# A helical minibinder against an ESAT-6-like protein

The binder covered a long, largely hydrophobic surface formed by two helical stretches of the target and the loop between them, with charged and polar side chains along its edges. The target was an ESAT-6-like protein from Eubacteriales, possibly a single domain of it, and the binder had 74 residues arranged in two helices.

Target sequence: MSDFTVSINDLKTKVDSLRQLNAQFKSQINELEGTEANLNGMWEGQARESFHNAFASDKVQMDNFYNAVEVYAQRLEAIAARYAQAEATNVEIANERTYK

Starting binder: DLEKLMKAYKELPKETAKFIKALKALVADPTDKAFKEVLKKRKKAKKAFAEAVRKLNLAVADLNAFENGEPPNQ

Folding the sequences together gives this model.
Amino acid sequence: MSDFTVSINDLKTKVDSLRQLNAQFKSQINELEGTEANLNGMWEGQARESFHNAFASDKVQMDNFYNAVEVYAQRLEAIAARYAQAEATNVEIANERTYK
Amino acid sequence: DLEKLMKAYKELPKETAKFIKALKALVADPTDKAFKEVLKKRKKAKKAFAEAVRKLNLAVADLNAFENGEPPNQ
Repeated sequence: MSDFTVSINDLKTKVDSLRQLNAQFKSQINELEGTEANLNGMWEGQARESFHNAFASDKVQMDNFYNAVEVYAQRLEAIAARYAQAEATNVEIANERTYK
Repeated sequence: DLEKLMKAYKELPKETAKFIKALKALVADPTDKAFKEVLKKRKKAKKAFAEAVRKLNLAVADLNAFENGEPPNQ
């Protein structure tokens, strides 16, 4: 926690893992959409229509989540890069710990 | 908290994969049994998704508080 350099490396590693999870989930969203679309000619009725409508809503929420995670990850990467550059140029620990 | 988000998000792809598998099985053999399985897996995936969303909201709030506490040297 008090080792500034270790904290930056740890943050970058976690952000990389988060972006990998996000990419995996985006691929799954696309696969779900394609697979659900294959049902349109194979199955009819109110149950099908209700499922399709619910799925469309689910997809919007999943895409929104995907995009929000990307923004969050980009913000964290920008912070890590800013601190890494400051460390390389001028060695100074600018932040105190805010919580253990 | 990033750690808690990653833990919750790690479960989401696992449950989504089960949902995808069930959905593909329904496409291949559209029976009432296959449809019930799809609904079951969708419910579990939505639960995992809701948890991931909750953790993201907390992580974003933590980041916003951190950035608001930055020194004014920017």

The binder's first helix ran from the target's Lys14 toward its loop residues Met42 and Trp43, and the second returned past the target's Phe51, Phe65 and Tyr72. All structures were computed, and the effect of each mutation was inferred from those predictions rather than measured. Each variant was compared with its parent, the best design up to that point.

1. F19W with R42H ranked about level with the parent. In the binder's first helix, Phe19 had lain against the target's Leu32 and Phe51, whereas the larger tryptophan kept Leu32 and reached Phe55 and Met62 instead. In the second helix, histidine still touched the target's Phe51 but replaced arginine's salt bridge to Asp58 with a hydrogen bond. The rearrangement brought no net gain, and the starting design remained the parent.

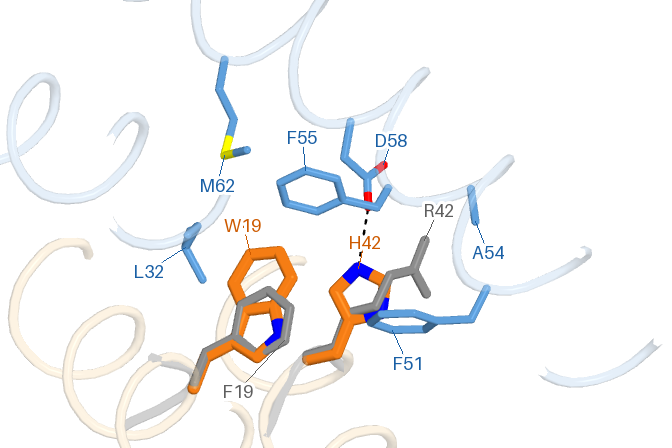
F19W and R42H near the target's Leu32, Phe51, Phe55, Asp58 and Met62, with old side chains in gray, new ones in orange and target residues in blue. Only one of the repeated predictions is pictured each time, with dashes for its possible hydrogen bonds; the text follows the consensus of the predictions, so the two can differ.

2. L23H and K46Q together were expected to hurt, and were dropped. Histidine in the first helix retained leucine's contacts with the target's Thr35, Glu36 and Phe51 and added Leu39, but placed a polar ring beside hydrophobic side chains. Glutamine in the second helix only grazed the target's Asp58, with which lysine had formed a salt bridge. Either the partly buried polar group or the lost charge pair could have been responsible.

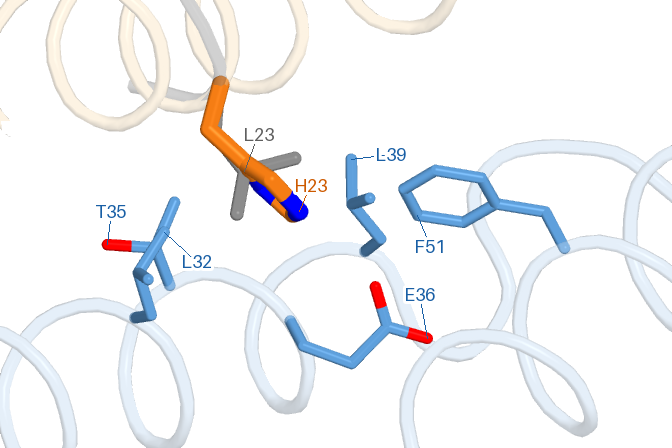
L23H among the target's Thr35, Glu36, Leu39 and Phe51.

3. Combining L39V and F66Y, both in the second helix, left the ranking essentially unchanged. The shorter valine no longer reached the target's Phe51. Tyrosine stayed against the target's Ile79, as phenylalanine had, but hydrogen-bonded to Tyr83 instead of packing against it. Both sites seemed tolerant, unless their effects cancelled, and the parent was kept.

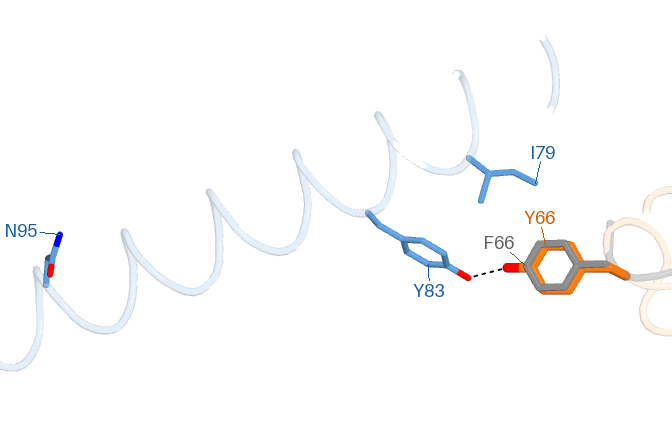
F66Y beside the target's Ile79 and Tyr83.

4. Y9R ranked lower and was discarded. The binder's Tyr9, in the first helix, had nestled among the target's Leu18, Leu21, Phe25, Phe65 and Val69, while touching and hydrogen-bonding to Asn22. Arginine kept a hydrogen bond to Asn22 and added one to the Leu21 backbone, but packed only against Leu21 and Phe65. A flexible, charged chain probably filled this greasy pocket poorly, and hydrogen bonds did not make up the difference.

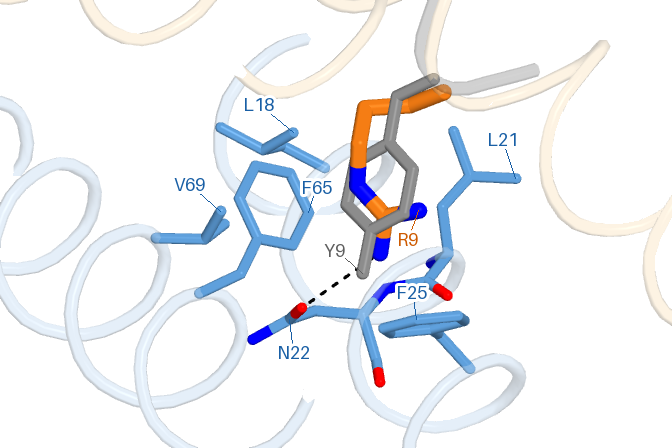
Y9R amid the target's Leu18, Leu21, Asn22, Phe25, Phe65 and Val69.

5. I20K, midway along the first helix, was expected to hurt and was not retained. Isoleucine had rested on the target's Gln28, Glu31 and Leu32. Lysine lost Gln28 and formed a salt bridge with Glu31, but the binder's Lys24 gave up its own bridge to that same glutamate. The mutation thus appeared to spend a well-fitted hydrophobic side chain on a charge pair that the binder already had.

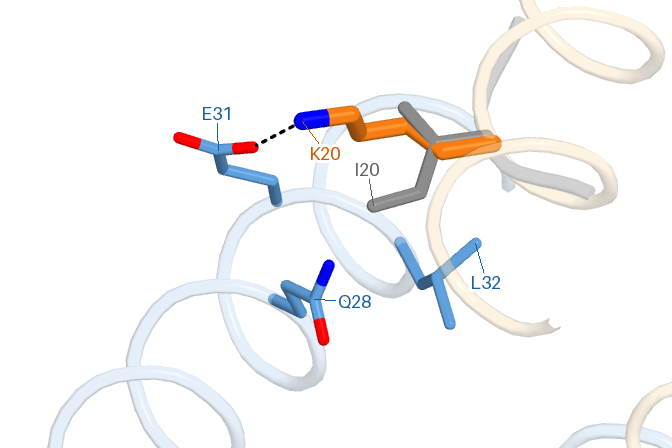
I20K next to the target's Gln28, Glu31 and Leu32.

6. E3K with F19M made no appreciable difference to the ranking, so the parent stayed. Reversing the charge at the start of the first helix removed a salt bridge to the target's Lys14 and left no stable contact there. Methionine at binder position 19 held on to the target's Leu32 but not Phe51. Neither the peripheral salt bridge nor the aromatic contact looked essential.

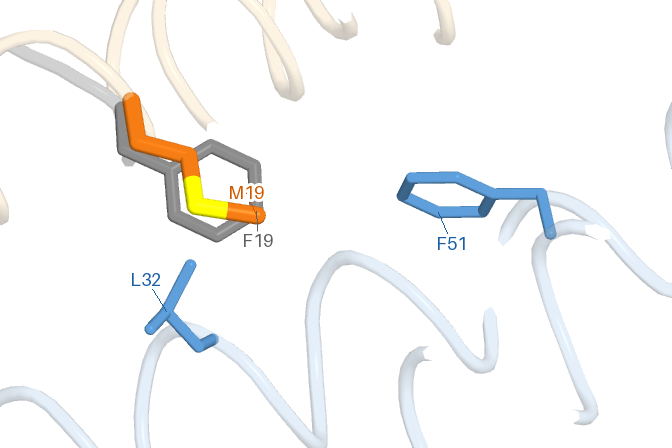
F19M with the target's Leu32 and Phe51.

7. The first-helix pair M6Y and F19L ranked alongside the parent and did not replace it. Methionine had touched the target's Lys14, Ser17 and Leu18, while tyrosine lay over Ser17 and Leu21, and the binder's Leu2 picked up Leu18. Leucine at binder position 19 contacted only the target's Leu32. That position had now accepted quite different hydrophobic shapes, although always alongside another mutation.

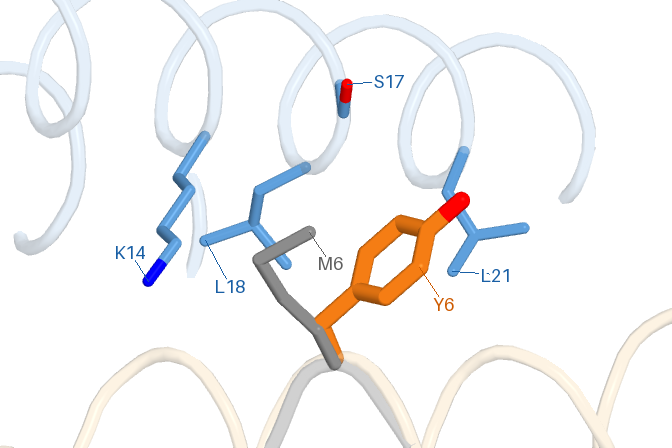
M6Y near the target's Lys14, Ser17, Leu18 and Leu21.

8. F35L and L39R, early in the second helix, were expected neither to help nor to hurt. The binder's Phe35 had spanned the target's Trp43, Ala47 and Phe51, of which leucine kept only Trp43. Arginine at binder position 39 lost Phe51 and found no lasting partner. Other binder residues still covered Phe51, which may explain the tolerance. The parent was unchanged.

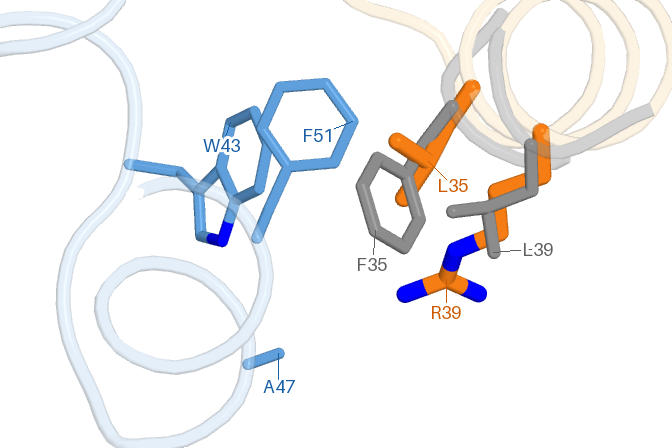
F35L and L39R by the target's Trp43, Ala47 and Phe51.

9. With P30G and A52G, the variant ranked below the parent and was set aside. Binder position 30, in the loop between the helices, only brushed the target's Met42 as either proline or glycine. In the second helix, removing the Ala52 methyl group all but abolished its contact with the target's Phe65. Glycine also loosens a backbone and is unfavorable within helices, so the cost may have come from flexibility at either site as well as from lost packing.

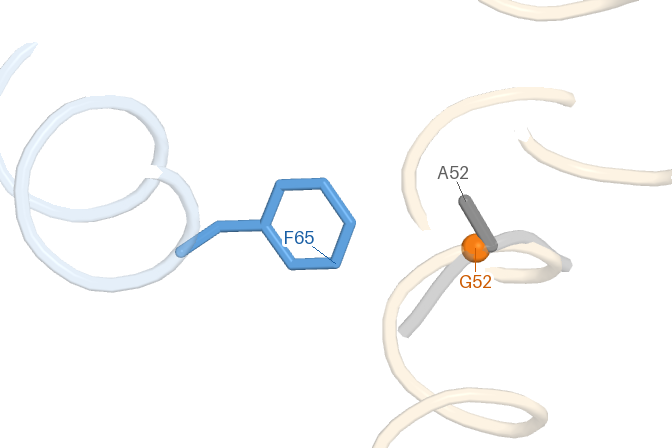
A52G opposite the target's Phe65.

10. For V60I with L63V, late in the second helix, the ranking held steady and the parent was retained. Isoleucine settled against the target's Tyr72, which valine had scarcely reached. The shortened side chain at binder position 63 kept the target's Tyr72 and Arg75 but lost Leu76, and the binder's Glu67 slipped off the target's Ile79. Bulk gained at one site may have offset bulk lost at the other.

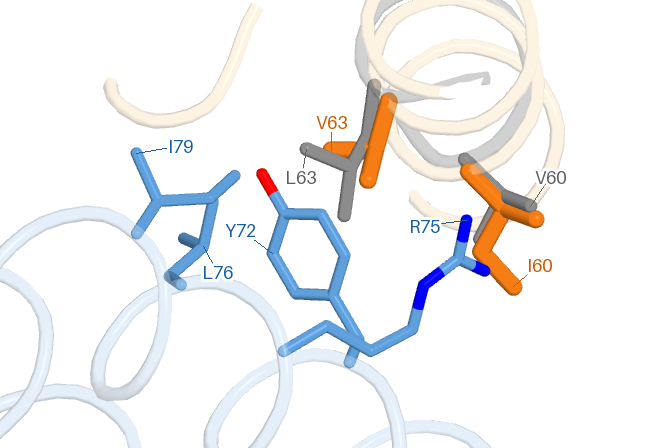
V60I and L63V facing the target's Tyr72, Arg75, Leu76 and Ile79.

11. Y9F with F19Y ranked higher, and both first-helix mutations passed into the new parent. Phenylalanine at binder position 9 preserved all of tyrosine's packing, including the target's Leu18, Phe25, Phe65 and Val69, without the hydrogen bond to Asn22. Tyrosine at binder position 19 kept the target's Leu32 but lost Phe51, and the binder's Arg42 lost its salt bridge to the target's Asp58. These losses did not themselves explain an improvement. Removing a hydroxyl from a hydrophobic pocket was a plausible cause, consistent with the poor showing of arginine there, but neither mutation was tested alone.

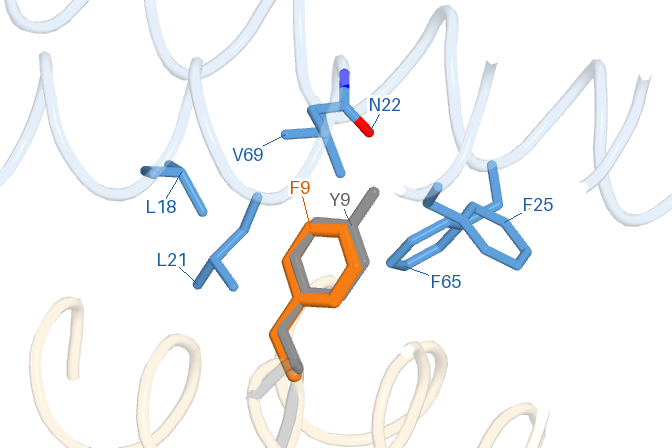
Y9F surrounded by the target's Leu18, Leu21, Asn22, Phe25, Phe65 and Val69.

12. D1N ranked much the same as its parent and was not carried forward. Neither aspartate nor asparagine at the binder's amino terminus made a persistent contact with the target, so removing this charge had little to act on.

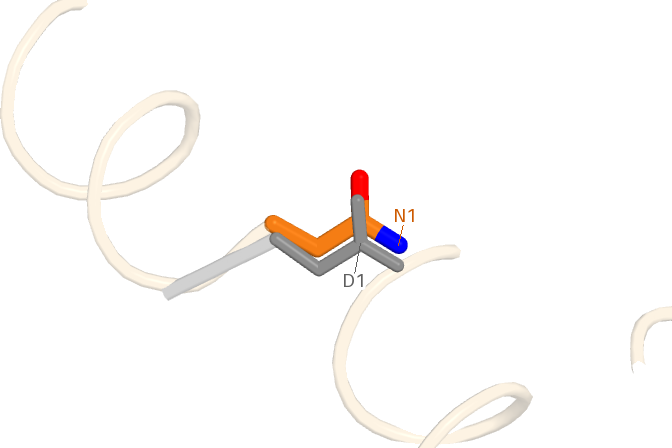
D1N, with no target residue close enough to be drawn.

13. L26R together with R42L was expected to hurt, leaving the parent in place. Near the end of the first helix, Leu26 had touched the target's Leu39 and Trp43, and arginine kept only Leu39. In the second helix, leucine at position 42 made only glancing contact with the target's Phe51, on which arginine had rested, and the binder's Lys46 stopped packing against the target's Asp58. A charge in a hydrophobic corner and a nonpolar group near an aspartate both seemed poor matches, though their effects could not be separated.

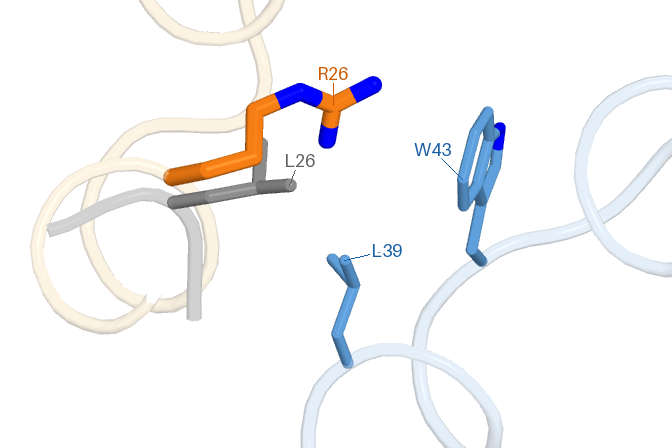
L26R beside the target's Leu39 and Trp43.

14. P13L was expected to help, and this variant became the parent. Proline, within the first helix, had packed only against the target's Gln24. Leucine kept that contact and the backbone hydrogen bond to Gln28, while extending onto the target's Leu21 and Phe25. The binder's Leu2 also gained the target's Leu18. The benefit probably came from covering more hydrophobic surface next to the binder's Phe9, perhaps aided by restoring the helical backbone hydrogen bond that proline cannot donate.

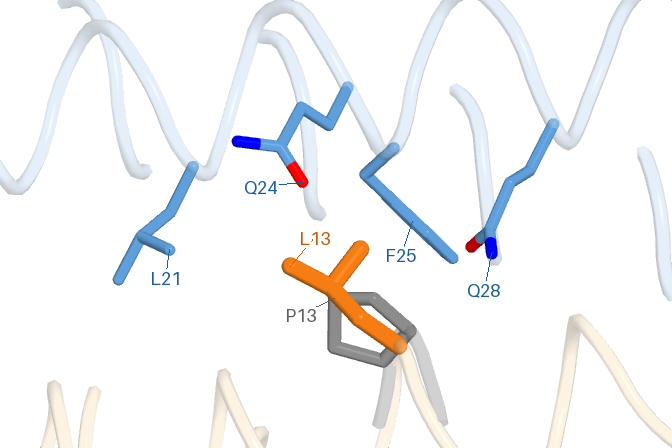
P13L with the target's Leu21, Gln24, Phe25 and Gln28.

15. V27K and L63W gave a lower-ranking variant, which was not kept. At the end of the first helix, lysine touched the same target residues as valine, Asn38, Leu39 and Met42, but brought a charge to a partly hydrophobic patch. In the second helix, tryptophan kept the target's Leu76 but left Tyr72 and Arg75 for Ile79, which the binder's Phe66 then lost. The large ring may have crowded its neighbor, although the lysine could equally have contributed. The return of the salt bridge between the binder's Arg42 and the target's Asp58 did not rescue the variant.

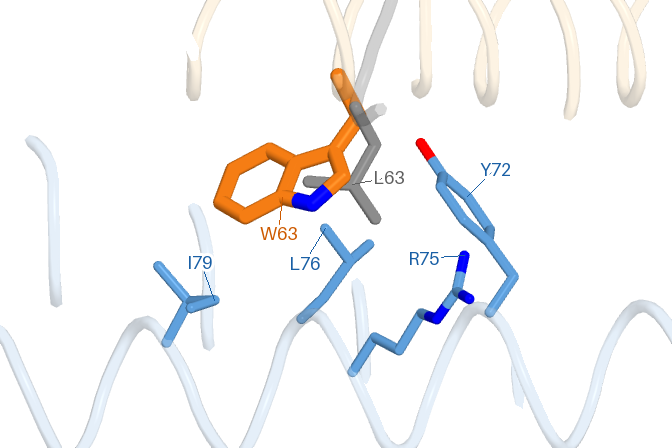
L63W near the target's Tyr72, Arg75, Leu76 and Ile79.

16. A61E had no evident effect on the ranking, and the parent stood. This second-helix position made no consistent contact with the target as either alanine or glutamate, so the added charge presumably faced solvent.

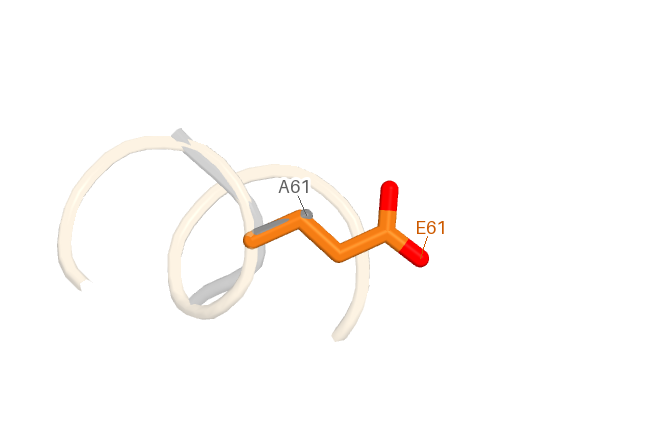
A61E, with no target residue near enough to be shown.

17. M6I ranked on a par with the parent and was not adopted. In the parent's first helix, methionine had stretched across the target's Lys14, Ser17, Leu18 and Leu21. The shorter, branched isoleucine reached only Lys14, and the binder's Leu2 lost the target's Leu18. As with tyrosine earlier, the contacts here shifted without an apparent penalty.

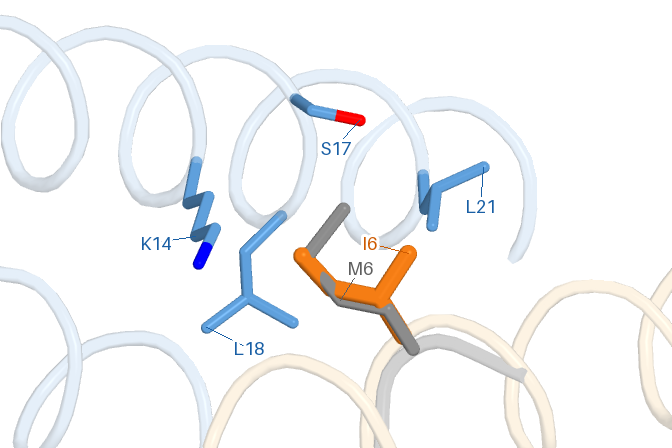
M6I by the target's Lys14, Ser17, Leu18 and Leu21.

The best design overall was variant 14, carrying Y9F, P13L and F19Y. It ranked far higher than the starting binder, and its interface was predicted with confidence.

Final binder: DLEKLMKAFKELLKETAKYIKALKALVADPTDKAFKEVLKKRKKAKKAFAEAVRKLNLAVADLNAFENGEPPNQ

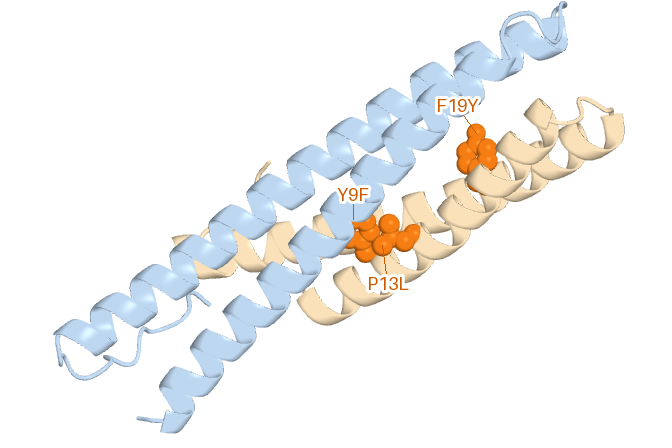
The whole final complex, with the target in pale blue, the binder in pale orange and the side chains that differ from the start as orange spheres.

The predictions favored, above all, nonpolar coverage of the target's Leu18, Leu21, Phe25, Phe65 and Val69. That meant an aromatic ring at binder position 9, phenylalanine in the best design, and leucine rather than proline at 13. The binder's Phe49 and Leu56 also covered this region but were never varied. Further along, the predictions favored isoleucine over lysine at binder position 20, against the target's Leu32, with the binder's Lys24 left to pair with the target's Glu31.

Evidence from paired mutations was less certain, but it supported keeping aliphatic side chains at binder positions 23, 26 and 27, a medium-sized one at 63, and polar or basic residues at 42 and 46 near the target's Asp58. Binder positions 1, 3, 6, 35, 39, 61 and 66 tolerated the changes tried, and 19 accepted varied hydrophobic or aromatic residues. What the predictions suggested avoiding was charge on the hydrophobic contact face, even when it bought a hydrogen bond or salt bridge, and, more tentatively, glycine at binder positions 30 and 52 or a bulky ring at 63.